How can a binder grip a surface that mixes greasy side chains, polar backbone groups and charges of both signs? Covering the first is usually favorable, while burying the others costs hydration unless they find partners. A nanobody (VHH) faces this problem on the strands, helices and loops of a GIY-YIG domain-containing protein.

Target sequence: MAHYAYLLRCADGTFYSGYTTDLQRRTAAHNSGHGAKYTRSRRPVVLVYYESFESKSEALKREAALKKRTHLQKQALADQFSRAESTSSSGSLK

Starting nanobody: EVQVVESGGGLVQPGGSLRLSCAASGFSSSLTIYAMGWYRQAPGNQHERVAIIFSGLPPEYPDSVKGRFTISRDNAKNTGYLQMNSLKSEDTAVYYCATGLVSSGGIAKWYWGQGTQVTVSS

Co-folded model of the target and the binder:
């Protein structure tokens, strides 16, 4: 079972960090207004970064670390992730 | 079939200008363009982002091109443009358009063109 720490980019350009076991369901919940108060007023949101873990505790540790990052640091993570997706066309689906 | 096609590359002297175009097509009306960006790659280097527009937000540029490059979009045509002024030999690279498409589920999928060569000869 995969555990995810993730970032959303909100409509105002700010980031939201979270934990989930299902990225698609969680992102849809944010966009339907059932995710978090912060994201409800900043819809639509887009999933722009995630990391997978076999351990819930490691994913939660990473989520806490993501929450502490500056805007520029989160932007750098999302940029690197977008480029990694383009160079590893098959890898993101594992 | 989603297609992203760049055009407008070529050979130019230092100090010159070029305008690149990026056309995105072949996607269903249920998808929207979330972002359109320009990346470049010189031989032996990794991709560098030189401009991006996220829908509803102002354009973003790295310091290396800020003030010289301008990205714009024509949403009615699903087309983006990169105006490159004051070109330098360091700008020599293959330029790629990357288009982020998103469904109502909010997960972006990125599509890249084949690239267009820009050569700035000193």
């Amino acid at each position: 079972m995969a555990h995810y720490a993730y970032l959303l980019r909100c409509a105002d350009g700010t980031f939201y960090s979270g934990y989930t076991t299902d990225l698609q369901r969680r992102t849809a919940a944010h966009n339907s207004g059932h995710g978090a108060k912060y994201t409800r007023s900043r819809r639509p949101v887009v999933l722009v970064y995630y990391e997978s873990f076999e351990s819930k505790s490691e994913a939660l540790k990473r989520e806490a670390a993501l929450k502490k990052r500056t805007h520029l640091q989160k932007q750098a993570l999302a940029d690197q992730f977008s480029r990694a997706e383009s160079t590893s066309s098959s890898g993101s689906l594992k | 079939e989603v297609q992203v096609v760049e055009s407008g590359g070529g050979l130019v002297q230092p100090g010159g200008s070029l305008r690149l175009s990026c056309a995105a097509s072949g996607f269903s009306s249920s998808l929207t363009i979330y972002a359109m960006g320009w990346y470049r790659q010189a031989p032996g280097n990794q991709h560098e982002r030189v401009a991006i527009i996220f829908s509803g937000l102002p354009p973003e540029y790295p310091d290396s091109v800020k003030g010289r490059f301008t990205i714009s979009r024509d949403n009615a045509k699903n087309t983006g443009y990169l105006q490159m002024n004051s070109l330098k030999s360091e700008d020599t690279a293959v330029y790629y358009c990357a288009t982020g498409l998103v469904s109502s589920g909010g997960i972006a999928k990125w599509y890249w063109g084949q690239g267009t060569q820009v050569t700035v000869s000193s």

All structures and binding effects here come from computation, not experiment. Residues are numbered sequentially along each chain, without an antibody numbering scheme. Each variant is made from, and compared with, the best design so far, called the reference.

## Variant 1: CDR2

What does F54D+E60I do to the starting nanobody?

Predicted binding is greatly reduced. Binder F54 rests against target R9, while binder E60 has no steady partner. Aspartate might seem a natural match for arginine, but it offers no ring for the guanidinium group to lie against. The variant has no reliable pose, and neither substitution can be blamed alone.

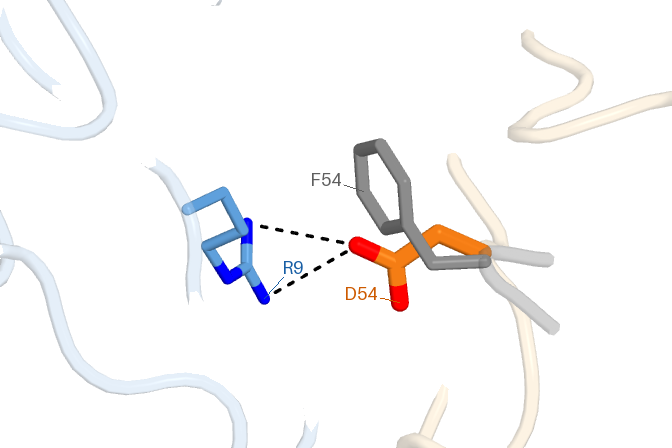
F54D beside target R9, with the old side chain gray, the new one orange and the target blue. These views use one predicted model apiece and draw its polar contacts as dashes; the text goes by what most predictions agree on, which may be fewer bonds.

## Variant 2: CDR1

How does Y34V fare?

It is predicted to bind far more weakly. Binder Y34 reaches target R9, V46 and V48, whereas with valine the complex cannot be placed confidently. Valine is hydrophobic but probably too short to cover this patch.

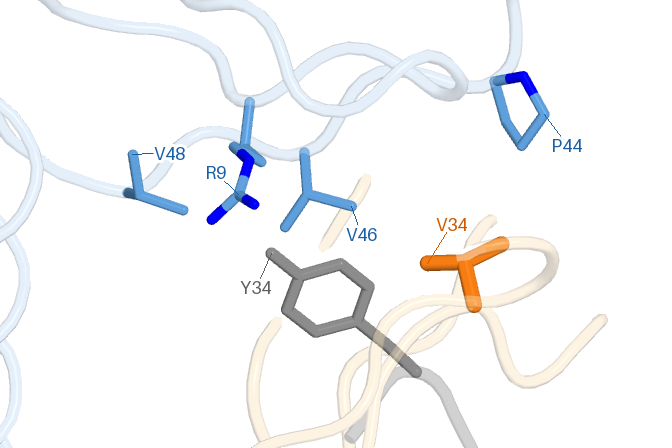
Y34V with target R9, P44, V46 and V48.

## Variant 3: CDR3

What follows when Y111R introduces a positive charge?

Predicted binding is greatly improved, and this variant becomes the reference. Binder Y111 has no steady contact, but arginine lies against target L93. The pose also shifts: binder R49 meets target Q75, binder E60 forms a salt bridge with target R9, and binder A108 makes a backbone hydrogen bond with target L47. The benefit may therefore be spread across the interface.

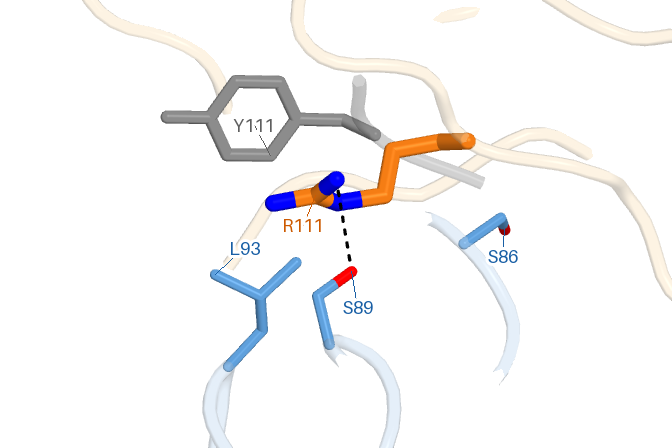
Y111R with target S86, S89 and L93.

## Variant 4: CDR3

What is the effect of A108P?

It is expected to reduce affinity. Proline touches target L47, but alanine's backbone hydrogen bond to that residue disappears. Proline has no amide hydrogen to donate, which plausibly explains the loss.

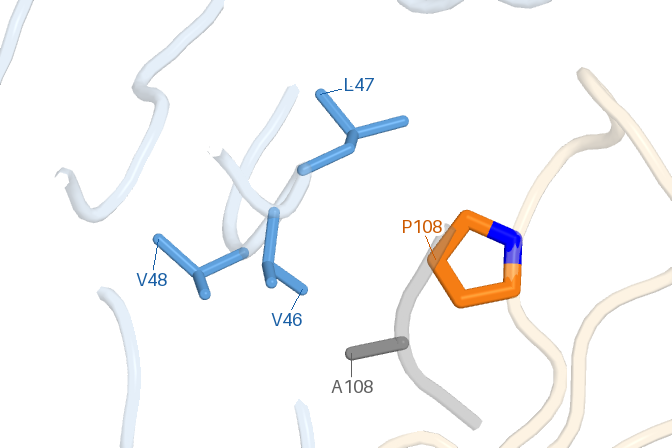
A108P beside target V46, L47 and V48.

## Variant 5: CDR1

How does Y34V behave with binder R111 in place?

Predicted binding again falls sharply. In this reference, tyrosine covers target V46 and V48, and valine leaves no dependable pose. The shifted interface still seems to need the ring.

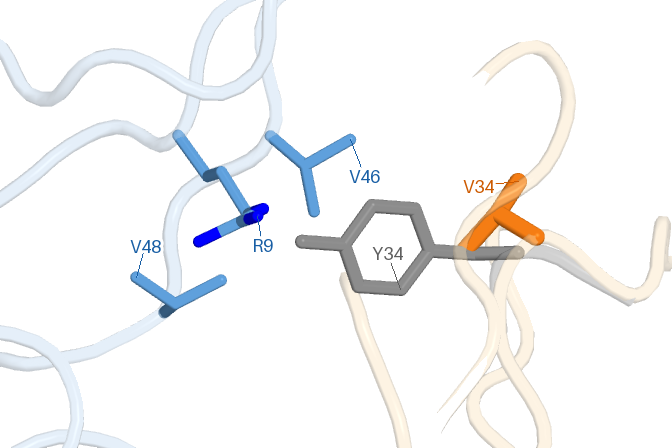
Y34V overlaid on the reference pose, with target R9, V46 and V48.

## Variant 6: CDR3

What happens with A108T?

The variant is predicted to bind much more weakly. Threonine could in principle keep alanine's backbone bond to target L47, yet no convincing pose emerges. Its branched side chain may crowd the closely paired backbones.

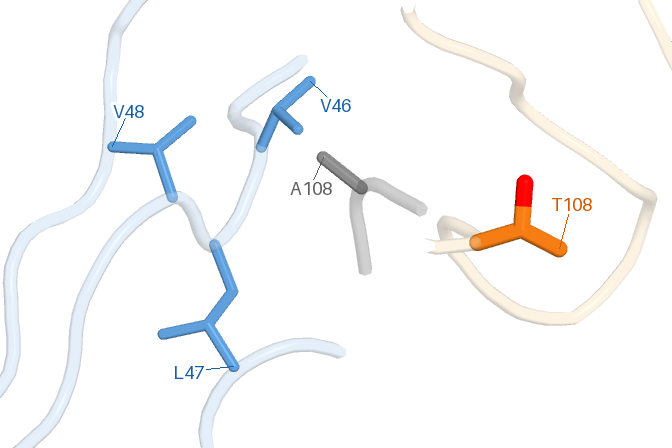
A108T overlaid on the reference pose, with target V46, L47 and V48.

## Variant 7: CDR1

What comes of removing a hydroxyl with Y34F?

Predicted binding is improved, making this the new reference. Phenylalanine keeps tyrosine's contacts with target V46 and V48, and binder A108 now touches that same V48. The ring appears to be the useful part, since valine side chains offer a hydroxyl no partner.

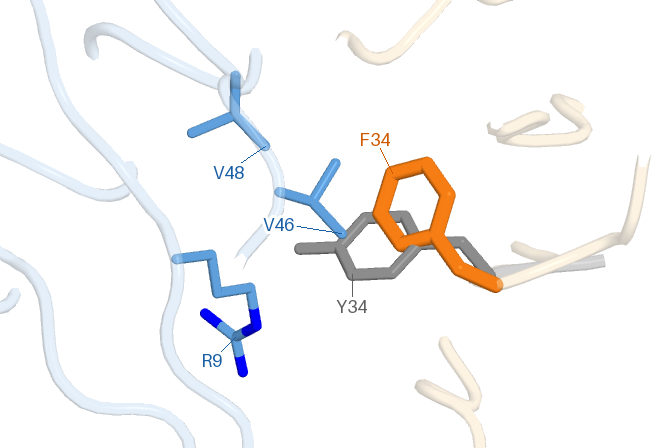
Y34F with target R9, V46 and V48.

## Variant 8: CDR3

How does the larger side chain of A108L fare?

It is expected to reduce affinity substantially. Leucine keeps the backbone bond to target L47 and the contact with target V48, and adds target V46. Elsewhere, binder F34 gains target R9, but binder L57 leaves target D12 and binder W112 loses its backbone hydrogen bond to target S86. The extra bulk may pry other parts of the interface apart.

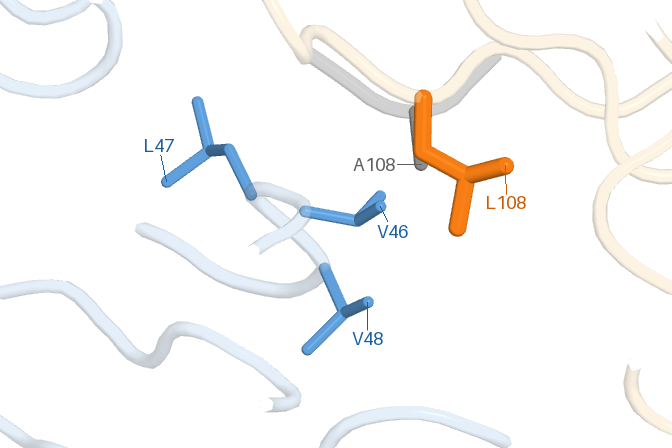
A108L beside target V46, L47 and V48.

## Variant 9: CDR3

What does R111G do?

Predicted binding is greatly reduced. Arginine only grazes target S86, S89 and L93 in this reference, yet glycine leaves the pose uncertain. Such light contacts do not explain so large an effect.

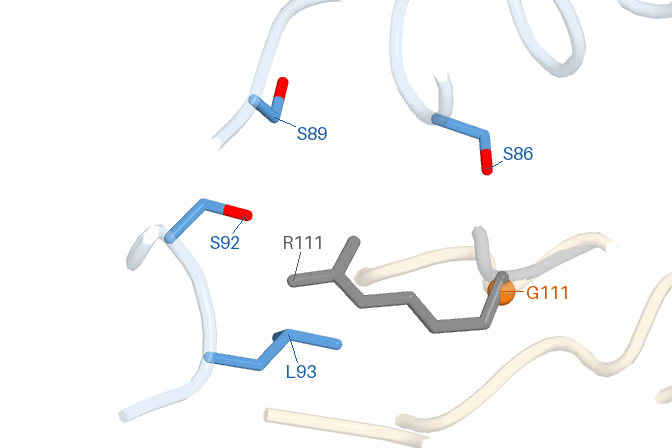
R111G overlaid on the reference pose, with target S86, S89, S92 and L93.

## Variant 10: CDR3

What results from K109R, which exchanges one cation for another?

Predicted binding is essentially unchanged, so the reference keeps lysine. Where lysine brushes target E85 and L93, arginine forms a salt bridge with the first and rests on the second. The cost of dehydrating and ordering these side chains may cancel the gain.

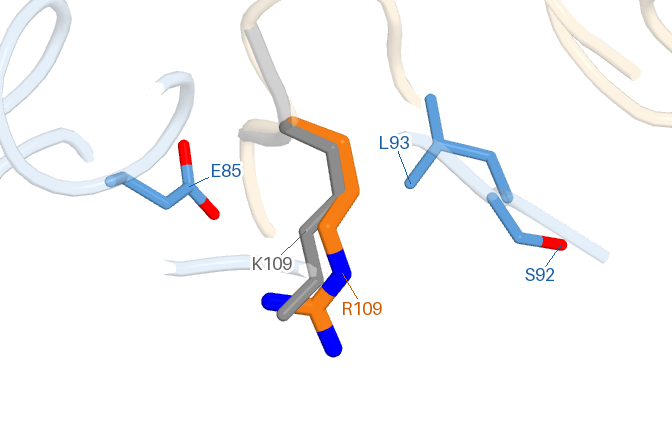
K109R with target E85, S92 and L93.

## Variant 11: CDR1 and CDR3

How does the combination F34Y+A108L perform?

It is predicted to bind far more weakly. The ring keeps target V46 but loses target V48, while leucine touches both and lacks alanine's backbone bond to target L47. Binder I107 gains target T27, but hydrogen bonds to target D79 and S86 vanish, as does packing on target D12. A108L is damaging alone, so tyrosine's share is unclear.

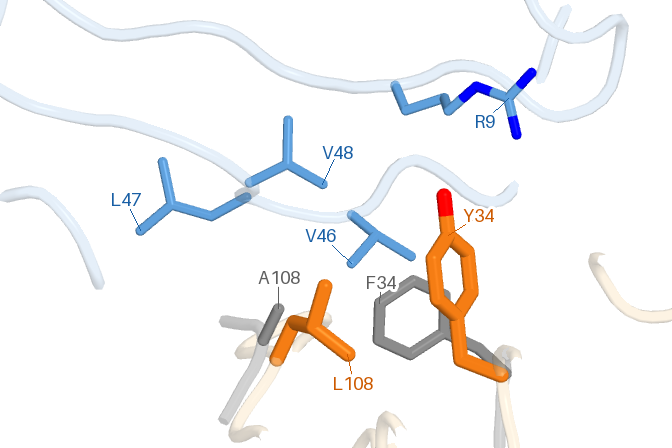
F34Y+A108L with target R9, V46, L47 and V48.

## Variant 12: CDR3

What is the effect of I107W?

A large loss of affinity is expected. Isoleucine nestles among target L23, Q24 and L47, while tryptophan yields no trustworthy pose. The broad, rigid indole probably does not fit that space.

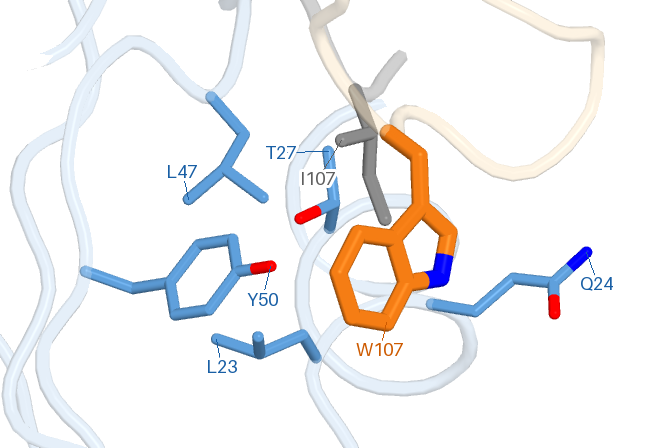
I107W with target L23, Q24, T27, L47 and Y50.

## Variant 13: CDR1

What happens when F34M swaps a ring for a flexible chain?

Predicted binding drops steeply. Phenylalanine's packing on target V46 and V48 gives way to an uncertain pose. Together with the valine results, this suggests that aromatic shape matters beyond hydrophobicity.

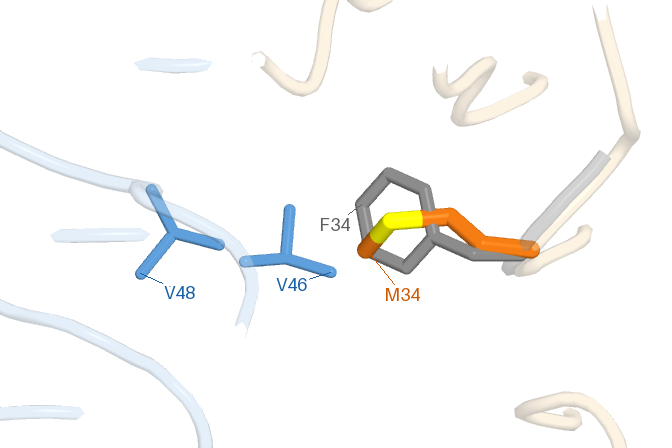
F34M overlaid on the reference pose, with target V46 and V48.

## Variant 14: CDR1 and CDR3

How does T32S+R111Y fare?

The variant is predicted to bind much more weakly. Neither residue at binder position 32 has a steady partner, and tyrosine loses arginine's light contacts with target S86, S89 and L93. Binder A108 also leaves target V48, and binder W112 loses its bond to target S86. This pair alone cannot show which substitution is responsible.

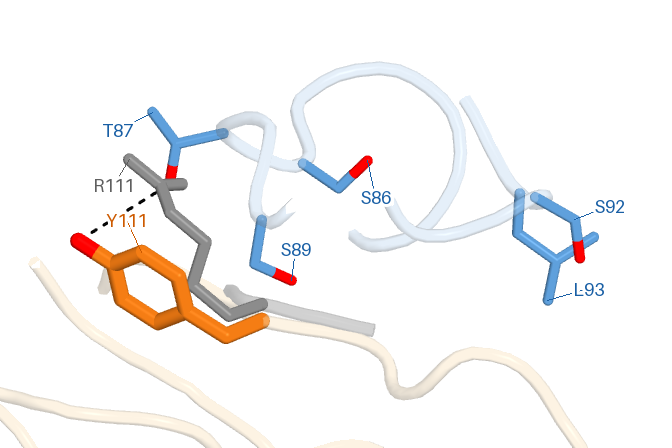
R111Y with target S86, T87, S89, S92 and L93.

## Variant 15: CDR2 and CDR3

What follows from L57I+A108V?

Predicted binding is greatly reduced. In the reference, binder L57 meets target D12, and binder A108 engages target L47 and V48. The variant cannot be positioned reliably. Crowding at 108 would fit the earlier results, although isoleucine may also contribute.

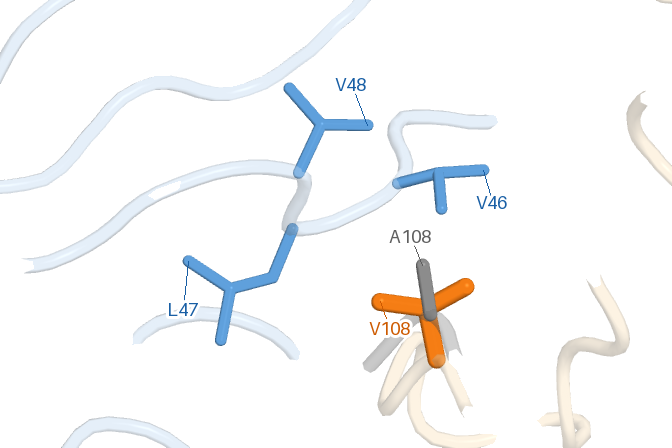
A108V beside target V46, L47 and V48.

## Variant 16: CDR3

What does adding a carboxylate with G106D do?

It is expected to reduce affinity greatly. Glycine's backbone hydrogen bond to target L47 is lost, and aspartate merely skims target Q24. A charge held so near the backbone may be hard to accommodate against the target strand.

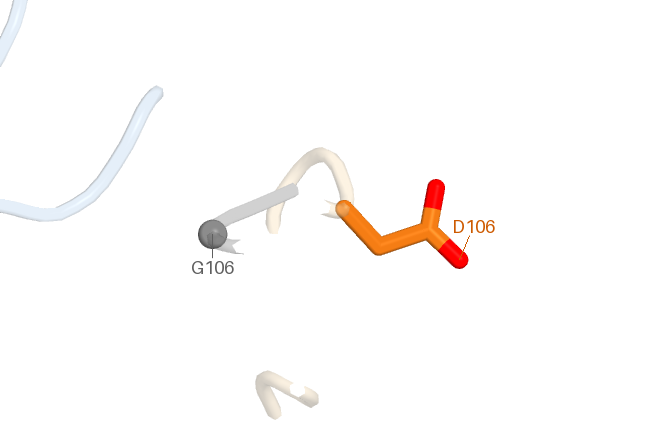
G106D, with the reference binder overlaid on the variant's pose.

## Variant 17: CDR2 and CDR3

How does L57D+R111K perform?

Much weaker binding is predicted, with no dependable pose. Aspartate replaces a leucine lying against target D12, so repulsion is plausible. Lysine keeps arginine's charge but lacks its guanidinium group, and may not reproduce its glancing contacts around target L93. The two effects cannot be separated.

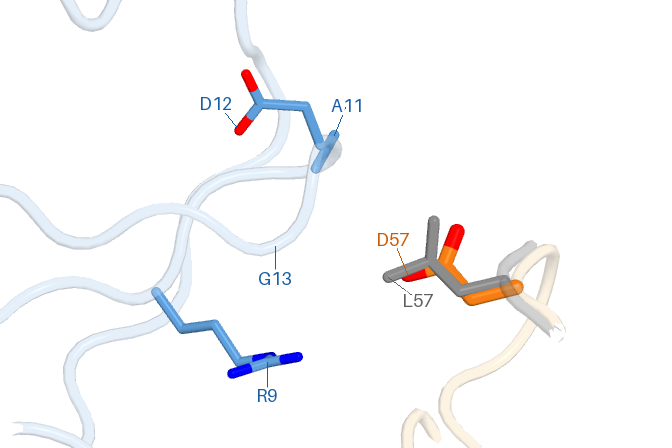
L57D overlaid on the reference pose, with target R9, A11, D12 and G13.

## Variant 18: CDR3

What does R111Y do by itself?

Predicted binding is greatly reduced. Tyrosine finds no steady partner, and again binder A108 loses target V48 while binder W112 loses its bond to target S86. These losses therefore do not require T32S. Arginine, despite its faint contacts, seems to support the surrounding interface.

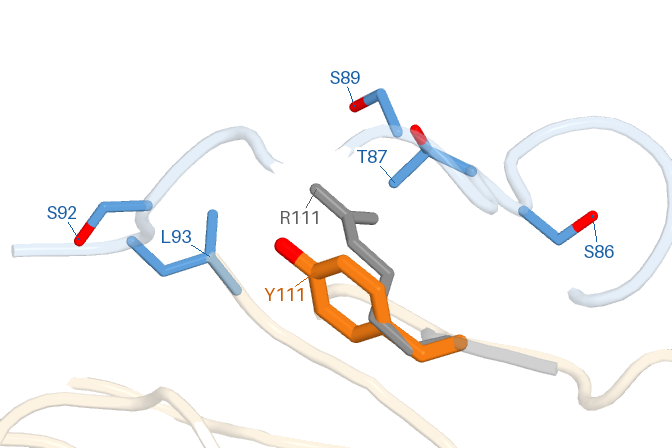
R111Y near target S86, T87, S89, S92 and L93.

## Variant 19: CDR3

What happens when G105S+G106Y replaces neighboring glycines?

The variant is predicted to bind more tightly and becomes the reference. Tyrosine preserves glycine's backbone bond to target L47 and adds packing against target N31 and P44. Serine only grazes target T27, where glycine also brushed target Q24 and A28. The new ring contacts are a plausible cause, but neither substitution is tested alone.

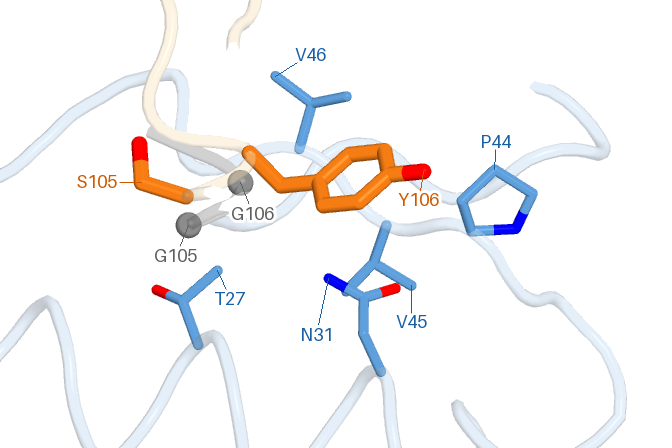
G105S+G106Y with target T27, N31, P44, V45 and V46.

## What this target wants

The best design carries Y34F+G105S+G106Y+Y111R. It has a confidently modelled interface and is predicted to bind far more tightly than the starting nanobody.

Final sequence: EVQVVESGGGLVQPGGSLRLSCAASGFSSSLTIFAMGWYRQAPGNQHERVAIIFSGLPPEYPDSVKGRFTISRDNAKNTGYLQMNSLKSEDTAVYYCATGLVSSSYIAKWRWGQGTQVTVSS

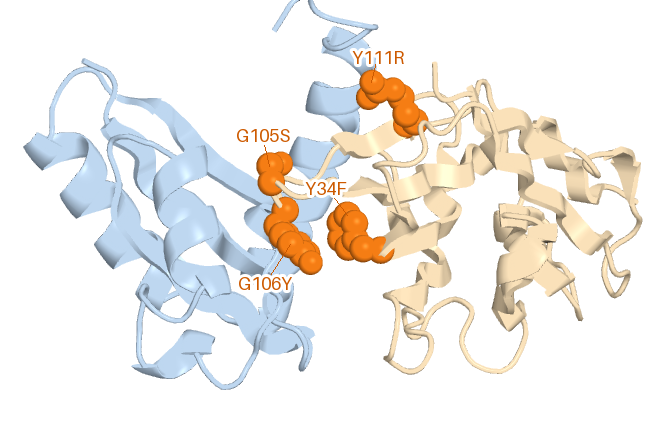
The final complex, with the target pale blue, the binder pale orange and side chains that differ from the start as orange spheres.

The predictions favor a CDR3 that pairs its backbone with target L47 through binder positions 106 and 108. Position 106 accepts tyrosine, at least alongside serine at 105. Isoleucine suits 107, and small alanine is the best residue tried at 108. Binder position 34 favors an aromatic ring over target V46, preferably phenylalanine, and position 111 favors arginine, apparently for its influence on the pose.

Around this core, binder F54 and E60 engage target R9, and binder L57 rests on target D12. Binder Y39 and R49 form a hydrogen bond and a salt bridge with target D79, while binder W110 and W112 hold the target helix around S82 and S86. These roles rest mainly on modelled contacts, since none of these positions is varied alone.

The predictions disfavor proline or added bulk at binder position 108, tryptophan at 107, aspartate at 106, valine or methionine at 34, and glycine or tyrosine at 111. They favor extra contacts only when the backbone pairing and the wider interface survive, and even a new salt bridge may bring no gain.